The target is a DUF4879 domain-containing protein from Bacillales.

Target sequence: MSTFGPAPPLSFLSVYAAYSEKHPDFEYFDEFQFRSAADHGGAYMHVVTAEIGYGHLRQATMEGTRLQSIHSQHIDLTGDNIIDGWFYWWDASGFEEGQFQFQNRSTNHPWNLMSDFIFIQ

Starting binder: QKEEFYELMRKFKRRIKGINASELKEAIKEAAKELEKFLKSLGFNTTITTSVTKLANRDFDDDDDDDDDDFALLNRINQLFYEIYKELKA

Modelled complex:
């Protein structure tokens, strides 16, 4: 049954992948992986996050420095043309390694906070 | 030693990814207590251990009810884990 009520809260949030000049193919992270397996760094580095549900306080940091999102893609899990979530690309260029943190808070009840991190090496 | 810490990291990540907001402060406190026990068993860096002990024993009856408190707590414990990770990685 379709509902037109409030946007659903965040139900999933993860650091999804990273790539960089030293490792230009995407390194995909397992759900509970806490550090990258590949060595990263170089002239550019991008970290990709995924979230399902609707949030409004998303923040990504590398070593405590707030990052800017440079790209996003919609996620439509059911194929019904209703956006279910998003991938975001975060620009971590200038870092060779570091602690990447990502968090967001739901726009709606229950206003839950979700977070994830990865140690990029 | 490193493997015990890595298990704490995986447990912490699993804990925070599967939790709702009402349980977050308690999850952080629990993780800090486990980390404190680990650090004391190894005699690790007293400055880091002191910071972990403060977090593990923090009383969360503070009236300052601000969304940023949750973010600040997460940032604090994540940074403590990362600093220990860097010490053990070397």
């Amino acid at each position: 049954m379709s509902t037109f009520g409030p946007a659903p809260p965040l139900s999933f949030l993860s650091v999804y992948a990273a790539y960089s000049e030293k490792h230009p193919d995407f390194e995909y992270f397992d759900e509970f992986q806490f550090r990258s397996a590949a060595d990263h760094g170089g002239a550019y580095m991008h970290v990709v996050t995924a979230e399902i549900g609707y949030g409004h306080l998303r923040q990504a940091t590398m070593e405590g420095t707030r990052l800017q999102s440079i790209h996003s893609q919609h996620i439509d899990l059911t194929g019904d043309n209703i956006i279910d979530g998003w991938f975001y690309w975060w620009d971590a260029s200038g870092f060779e390694e570091g602690q990447f943190q990502f968090q967001n808070r739901s726009t709606n009840h229950p206003w839950n906070l979700m977070s994830d991190f990865i140690f990029i090496q | 030693q490193k493997e015990e810490f890595y298990e704490l990291m995986r447990k912490f990540k699993r804990r925070i990814k599967g939790i709702n907001a009402s349980e977050l402060k308690e999850a952080i406190k629990e993780a800090a207590k486990e980390l404190e026990k680990f650090l004391k068993s190894l005699g690790f860096n007293t400055t880091i251990t002191t910071s972990v002990t403060k977090l593990a024993n923090r009383d969360f009856d503070d009236d300052d009810d601000d969304d940023d408190d949750d973010f600040a707590l997460l940032n604090r414990i994540n940074q403590l884990f990362y600093e220990i990770y860097k010490e053990l990685k070397a």

All structures and binding effects described here are computed, not measured.

The first candidate carries p.Phe12Leu, p.Arg14Lys and p.Asn78Ile, and its predicted recognition of the target is better. Leu12 and Lys14, in the binder's first helix, keep their positions' contacts with target Phe117 and Phe32, respectively. In the fourth helix, Ile78 loses a backbone hydrogen bond to target Gln99 but still rests against Gln101 and Phe117, a ring that plausibly prefers a nonpolar neighbor. This design becomes the reference.

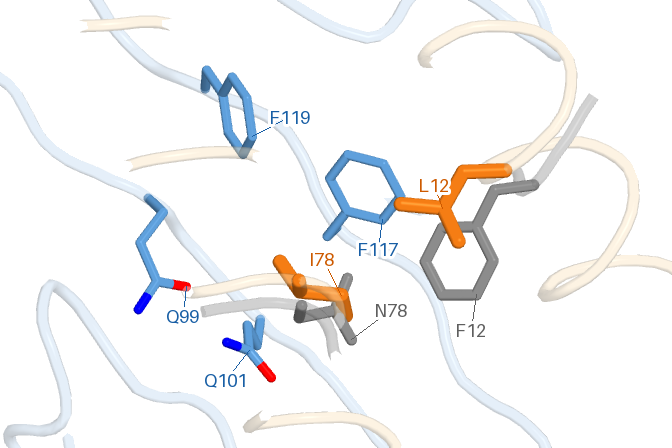
Binder p.Asn78Ile and p.Phe12Leu near target Gln99, Gln101 and Phe117, with old side chains gray, new ones orange and target residues blue. Here and below, any dashes link polar atoms that lie close in one sampled model; some don't hold up in repeat predictions, and the text doesn't count them.

Next come p.Asp70Arg, p.Asn75Thr and p.Ile78Thr; predicted affinity decreases relative to the reference. Arg70 makes no lasting contact, and Thr75 only grazes target Gln101. Thr78 hydrogen-bonds to target Gln99 and Gln101, but that may not repay the loss of nonpolar surface beside Phe117.

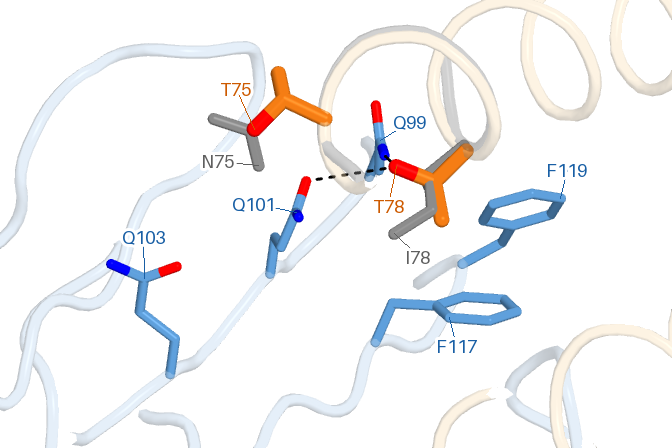
Binder p.Ile78Thr and p.Asn75Thr near target Gln99, Gln101 and Phe117.

Together, p.Met9Gln, p.Leu12Ile and p.Lys13Arg seem to strongly disfavor complex formation in the model, which finds no reliable binding arrangement. In the reference, all three positions touch target Phe117. Lys13 also hydrogen-bonds to the backbone of target Gln33 and Phe117 and forms a salt bridge with Asp116, a network that arginine's broader tip might not fit.

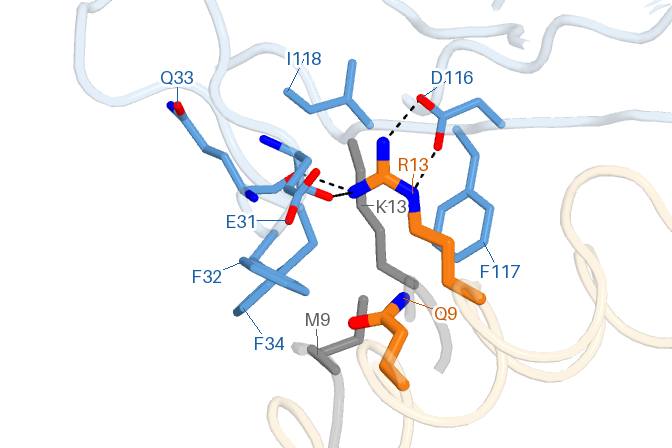
Binder p.Lys13Arg and p.Met9Gln near target Gln33, Phe34, Asp116 and Phe117.

The candidate with p.Met9Arg, p.Ile16Met and p.Lys17Arg is predicted to lose much of its affinity. It cannot be placed with confidence, so only the old contacts offer clues. Met9 lies against target Phe34, Phe117 and Phe119, probably an awkward setting for a charge, while Ile16 covers Ser115 and Phe117, and Lys17 pairs with Asp116.

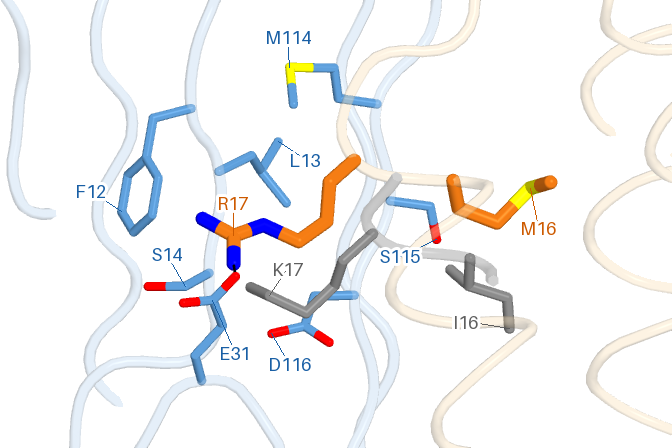
Binder p.Lys17Arg and p.Ile16Met near target Leu13, Ser115 and Asp116.

The predicted outcome of p.Met9Ala, p.Asp68Glu and p.Gln79Ser is a gain in binding. Ala9 touches only Phe34 of the target's three rings, Glu68 has no stable partner, and Ser79 preserves a hydrogen bond to target Gln99. The contacts do not explain the gain, though a small residue at 9 might let the helix settle more comfortably. All three replacements enter the reference.

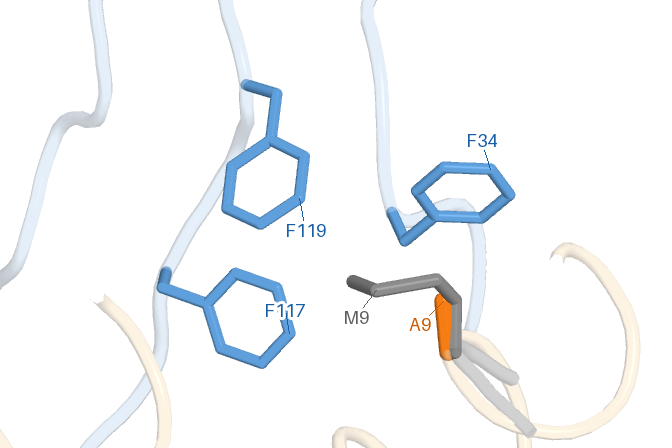
Binder p.Met9Ala near target Phe34, Phe117 and Phe119.

For p.Lys14Glu, p.Arg15Gly and p.Ile78Gln, the model expects binding to fall. Glu14 still meets target Phe32, and position 15 stays off the interface, although glycine can destabilize a helix. Gln78 gains hydrogen bonds to target Gln101 and Ser115 but gives up Phe119, again suggesting that polar bonds are a poor substitute for isoleucine's fit.

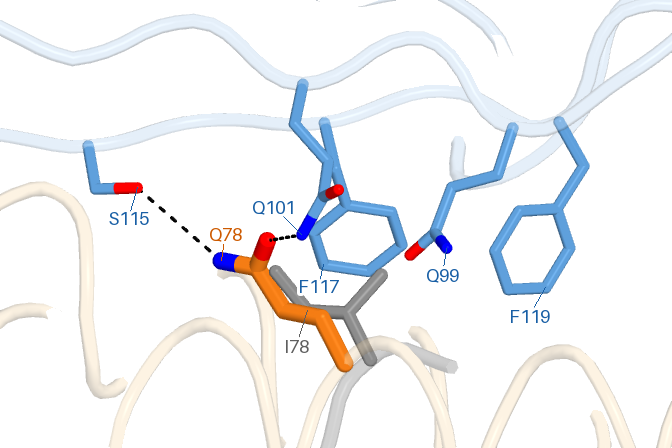
Binder p.Ile78Gln near target Gln101, Ser115, Phe117 and Phe119.

With p.Lys13Phe, p.Lys14Ile and p.Tyr82Trp, predicted recognition is far poorer, and no dependable complex emerges. Phenylalanine cannot supply Lys13's salt bridge or side-chain hydrogen bonds. Tryptophan may also be too bulky where Tyr82 lies against target Gly98, Gln99 and Phe119.

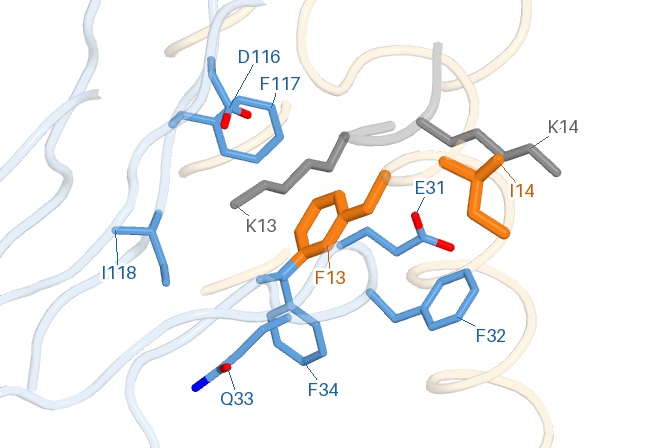
Binder p.Lys13Phe and p.Lys14Ile near target Phe32, Gln33, Asp116 and Phe117.

Another candidate combines p.Tyr6Arg, p.Lys13Gln and p.Leu74Gly; computed affinity decreases sharply, and the binder's position is uncertain. Tyr6 normally contacts target Phe34 and hydrogen-bonds to Arg35, which could repel an arginine. Gln13 lacks the charge to pair with target Asp116, and Gly74 may loosen its helix.

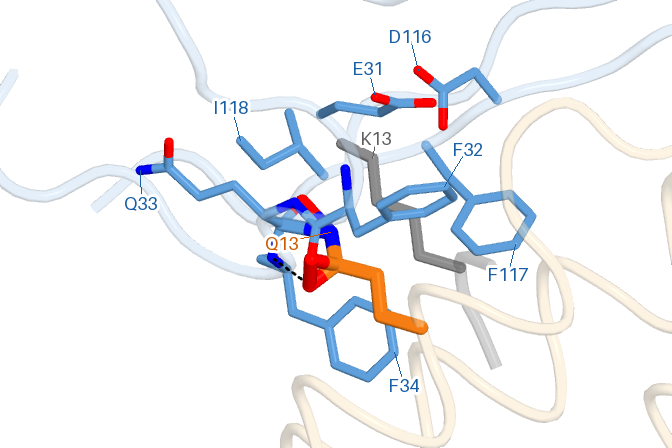
Binder p.Lys13Gln near target Gln33, Asp116 and Phe117.

Relative to the reference, p.Ala9Met, p.Lys13Asp and p.Asn75Gly seem to strongly disfavor the modelled complex. Met9 regains target Phe117 and Phe119, and Gly75 has only a backbone hydrogen bond to Gln101. Asp13 is the likeliest culprit: it loses lysine's hydrogen bonds and puts a negative charge beside target Asp116.

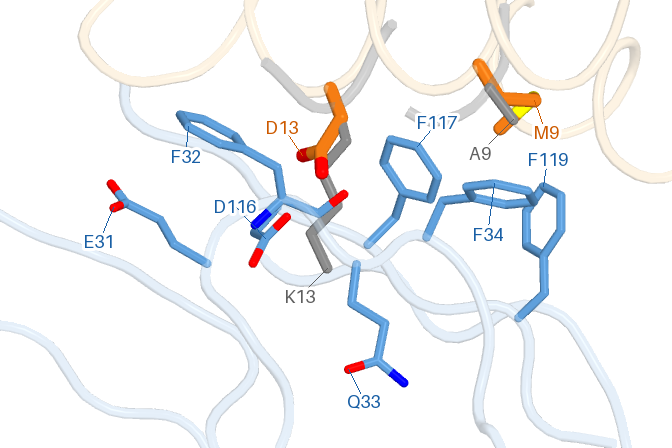
Binder p.Lys13Asp and p.Ala9Met near target Phe34, Asp116 and Phe117.

The candidate with p.Ala9Phe, p.Ile16Asp and p.Ile78Gln is expected to lose considerable affinity. Phe9 reaches target Phe117, but Asp16 leaves that ring, and Gln78 again trades Phe119 for hydrogen bonds. Swapping both isoleucines for polar residues probably leaves this aromatic patch poorly covered.

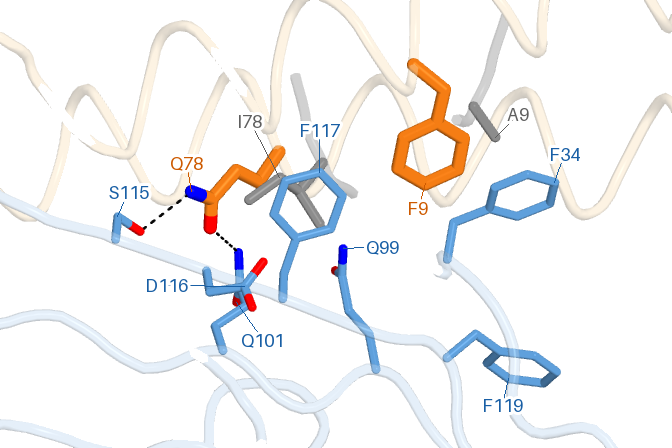
Binder p.Ile78Gln and p.Ala9Phe near target Phe34, Gln101, Phe117 and Phe119.

The computed outcome of p.Ile16Met, p.Ile78Leu and p.Tyr82Ile is a large loss of binding. Met16 leaves target Phe117 and merely brushes Ser115, Leu78 loses Phe119, and Ile82 loses Gly98. All three new side chains are hydrophobic, so shape appears to matter as well.

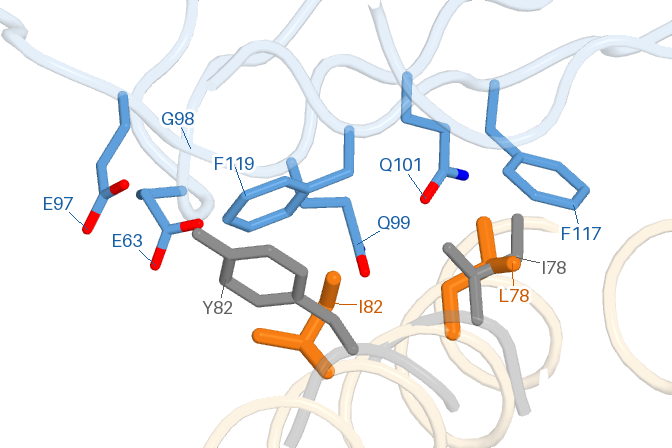
Binder p.Tyr82Ile and p.Ile78Leu near target Gly98, Gln99, Phe117 and Phe119.

For p.Lys17Gln, p.Phe71Arg and p.Tyr82Asn, the model expects binding to fall steeply. Gln17 loses the salt bridge to target Asp116 and hydrogen bonds to Leu13 and Ser14. Arg71 keeps the old contacts with target Gln103 and Leu113, while Asn82 finds a hydrogen bond to Glu63 but abandons Gly98 and Phe119. The lost charge and lost tyrosine ring could both contribute.

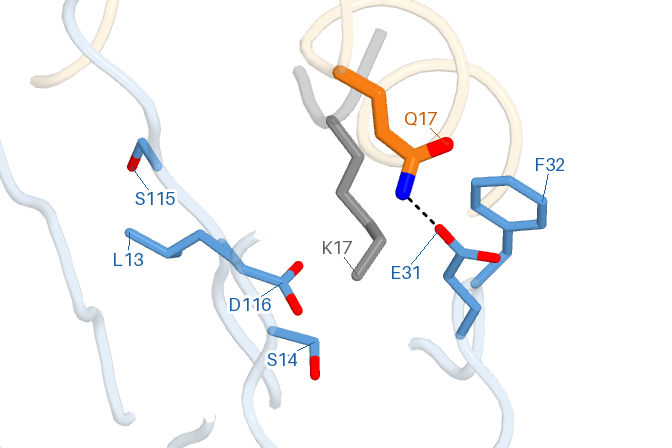
Binder p.Lys17Gln near target Leu13, Ser14 and Asp116.

With p.Ala9Phe, p.Leu12Val and p.Leu74Ile, modelled recognition is much poorer. Phe9 reaches target Phe117, while the shorter Val12 and the unchanged Ile16 both lose it, perhaps because the new ring crowds the helix. Ile74, like the leucine before it, only skims the target.

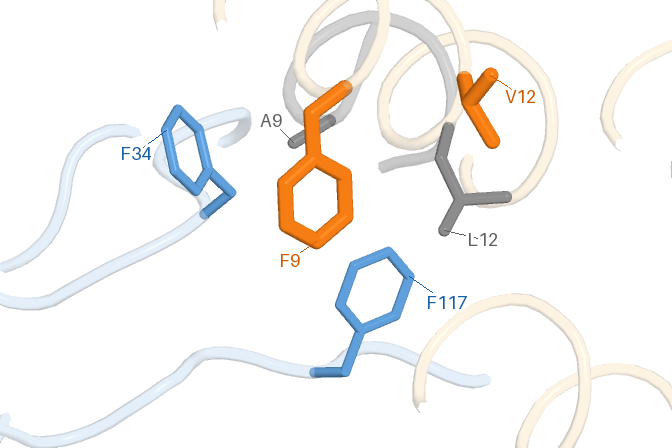
Binder p.Ala9Phe and p.Leu12Val near target Phe34 and Phe117.

The next candidate has p.Leu12Phe, p.Lys17Arg and p.Tyr82Ile; predicted affinity decreases greatly. Phe12 still touches target Phe117, and Arg17 keeps the Asp116 salt bridge while adding one to Glu31. Ile82 reaches target Phe34 but loses Gly98, and nearby binder Tyr85 loses its hydrogen bond to Gln121. The contacts do not readily explain so large a drop.

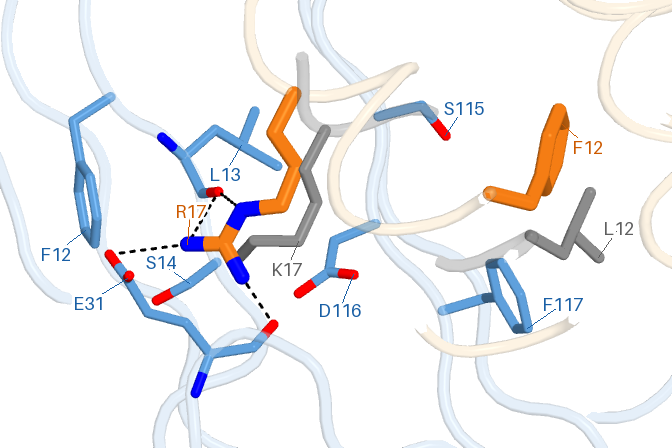
Binder p.Lys17Arg and p.Leu12Phe near target Glu31, Asp116 and Phe117.

In the model, p.Ala9Val, p.Leu12Glu and p.Tyr85Trp seem to disfavor complex formation. Val9 keeps target Phe34, but the charged Glu12 leaves Phe117. Trp85 still lies against target Phe34, Arg35 and Phe119, yet lacks tyrosine's hydrogen bond to Gln121. Either loss could account for the result.

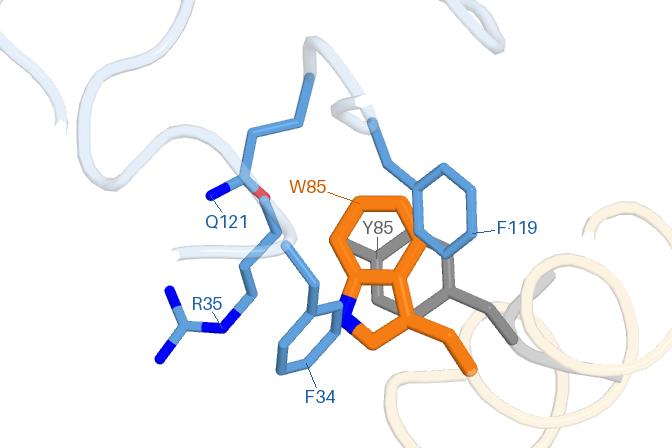
Binder p.Tyr85Trp near target Phe34, Arg35, Phe119 and Gln121.

The candidate with p.Lys17Thr, p.Asn75His and p.Phe81Arg is predicted to lose much of its affinity, with no trustworthy binding geometry. Threonine is short and uncharged, so it cannot reproduce Lys17's salt bridge to target Asp116. Asn75's hydrogen bond to target Gln101 is also at risk. Phe81 has only glancing contact with target Phe119 but may support the binder's fold.

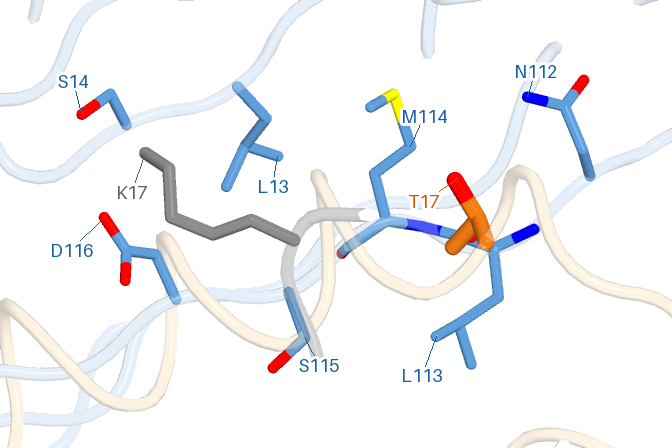
Binder p.Lys17Thr, laid onto the earlier design's pose, near target Leu13, Ser14 and Asp116.

The predicted outcome of p.Gly18Asn and p.Leu74Ile is a gain in binding. Where the loop's glycine had no lasting contact, Asn18 hydrogen-bonds to target Asn112 and leans on Met114. Ile74 settles against target Ser115. Binder Ile16 and Lys17 gain backbone hydrogen bonds with Ser115 too, although Lys17 loses contact with Phe32 and its bond to Ser14. Ile74 also appeared in a much poorer candidate, so the loop may be the larger contributor. Both replacements join the reference.

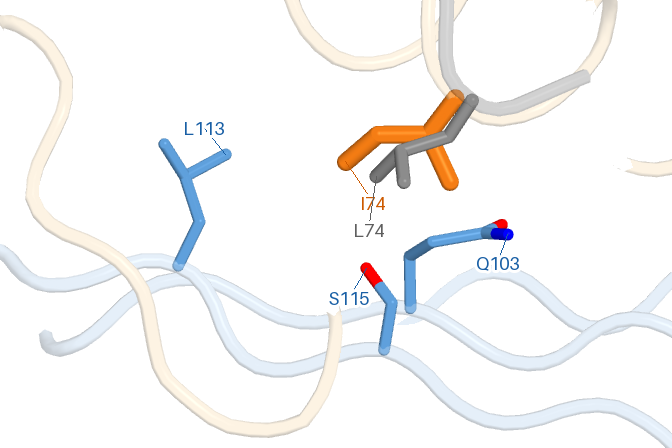
Binder p.Leu74Ile near target Gln103, Leu113 and Ser115.

For p.Leu24Val, p.Asn75Ser and p.Ile84Thr, the model expects binding to hold. Val24 only brushes target Leu113, and position 84 stays off the interface. Ser75 loses a hydrogen bond to target Gln103 but bonds to Gln101, suggesting that either small polar residue can serve. The reference is unchanged.

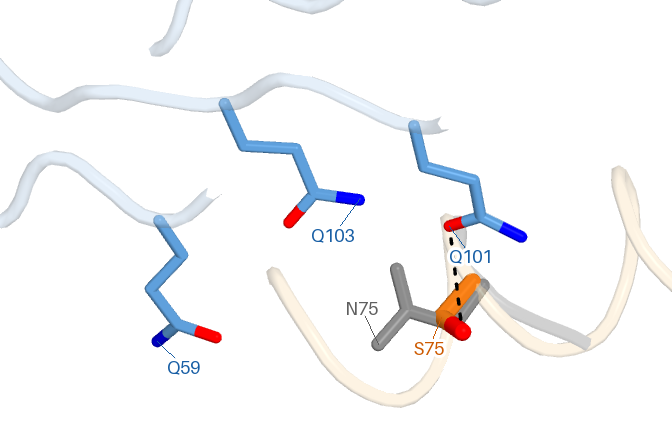
Binder p.Asn75Ser near target Gln101 and Gln103.

With p.Ala9Leu, p.Arg10Ser and p.Phe81Lys, predicted recognition is far poorer, and the model settles on no convincing complex. Leucine adds bulk beside target Phe34. Arg10 and Phe81 make only marginal target contacts, so a charge at 81 may instead disturb the binder itself.

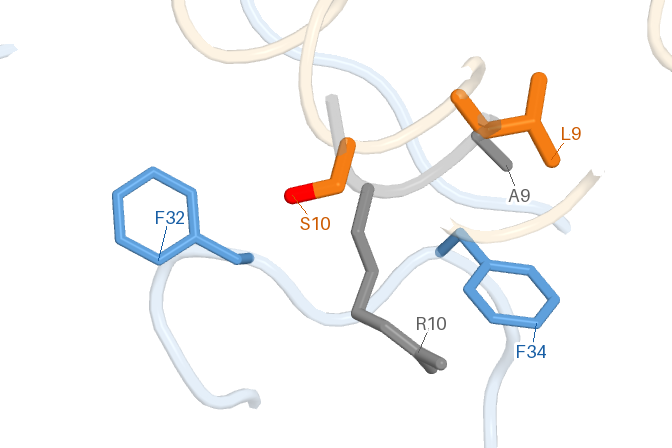
Binder p.Ala9Leu and p.Arg10Ser near target Phe32 and Phe34.

The best design carries p.Met9Ala, p.Phe12Leu, p.Arg14Lys, p.Gly18Asn, p.Asp68Glu, p.Leu74Ile, p.Asn78Ile and p.Gln79Ser. It is predicted to bind far better than the starting binder, with a confidently modelled interface.

Final binder: QKEEFYELARKLKKRIKNINASELKEAIKEAAKELEKFLKSLGFNTTITTSVTKLANRDFDDDDDDDEDDFALINRIISLFYEIYKELKA

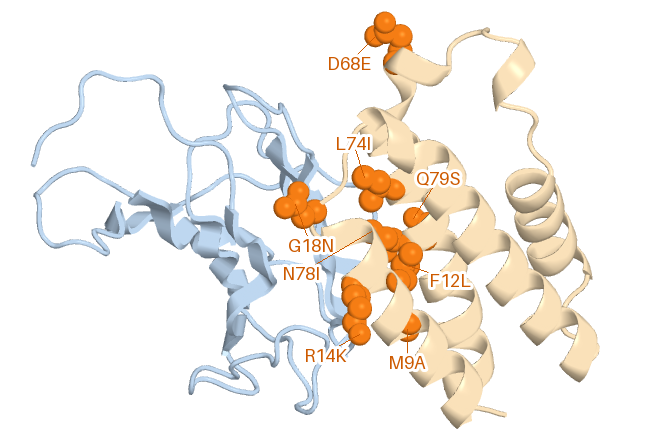
The final complex, with the target pale blue, the binder pale orange and side chains that differ from the start as orange spheres.

Because replacements came in groups, preferences at single positions remain inferences. The predictions favor closely fitted nonpolar cover for target Phe34, Phe117 and Phe119: a small Ala9, with Leu12, Ile16 and Ile78 around Phe117, and tyrosines at 6, 82 and 85. They also favor lysines at 13 and 17, which pair with target Asp116 and hydrogen-bond to the target's backbone. Every candidate that altered either lysine, even to arginine, or altered Tyr82 fared far worse.

Around that center, the favored design has small polar residues at 75 and 79 facing target Gln101 and Gln99, and Phe71 against Leu113. Asn18 meets target Asn112, while the backbone of binder residues 16, 17 and 19 bonds with target Ser115 and Leu113. The predictions argue against added bulk at 9, polar residues at 78, acids at 12, 13 or 16, and a positive charge at 81, even when such changes bring extra contacts.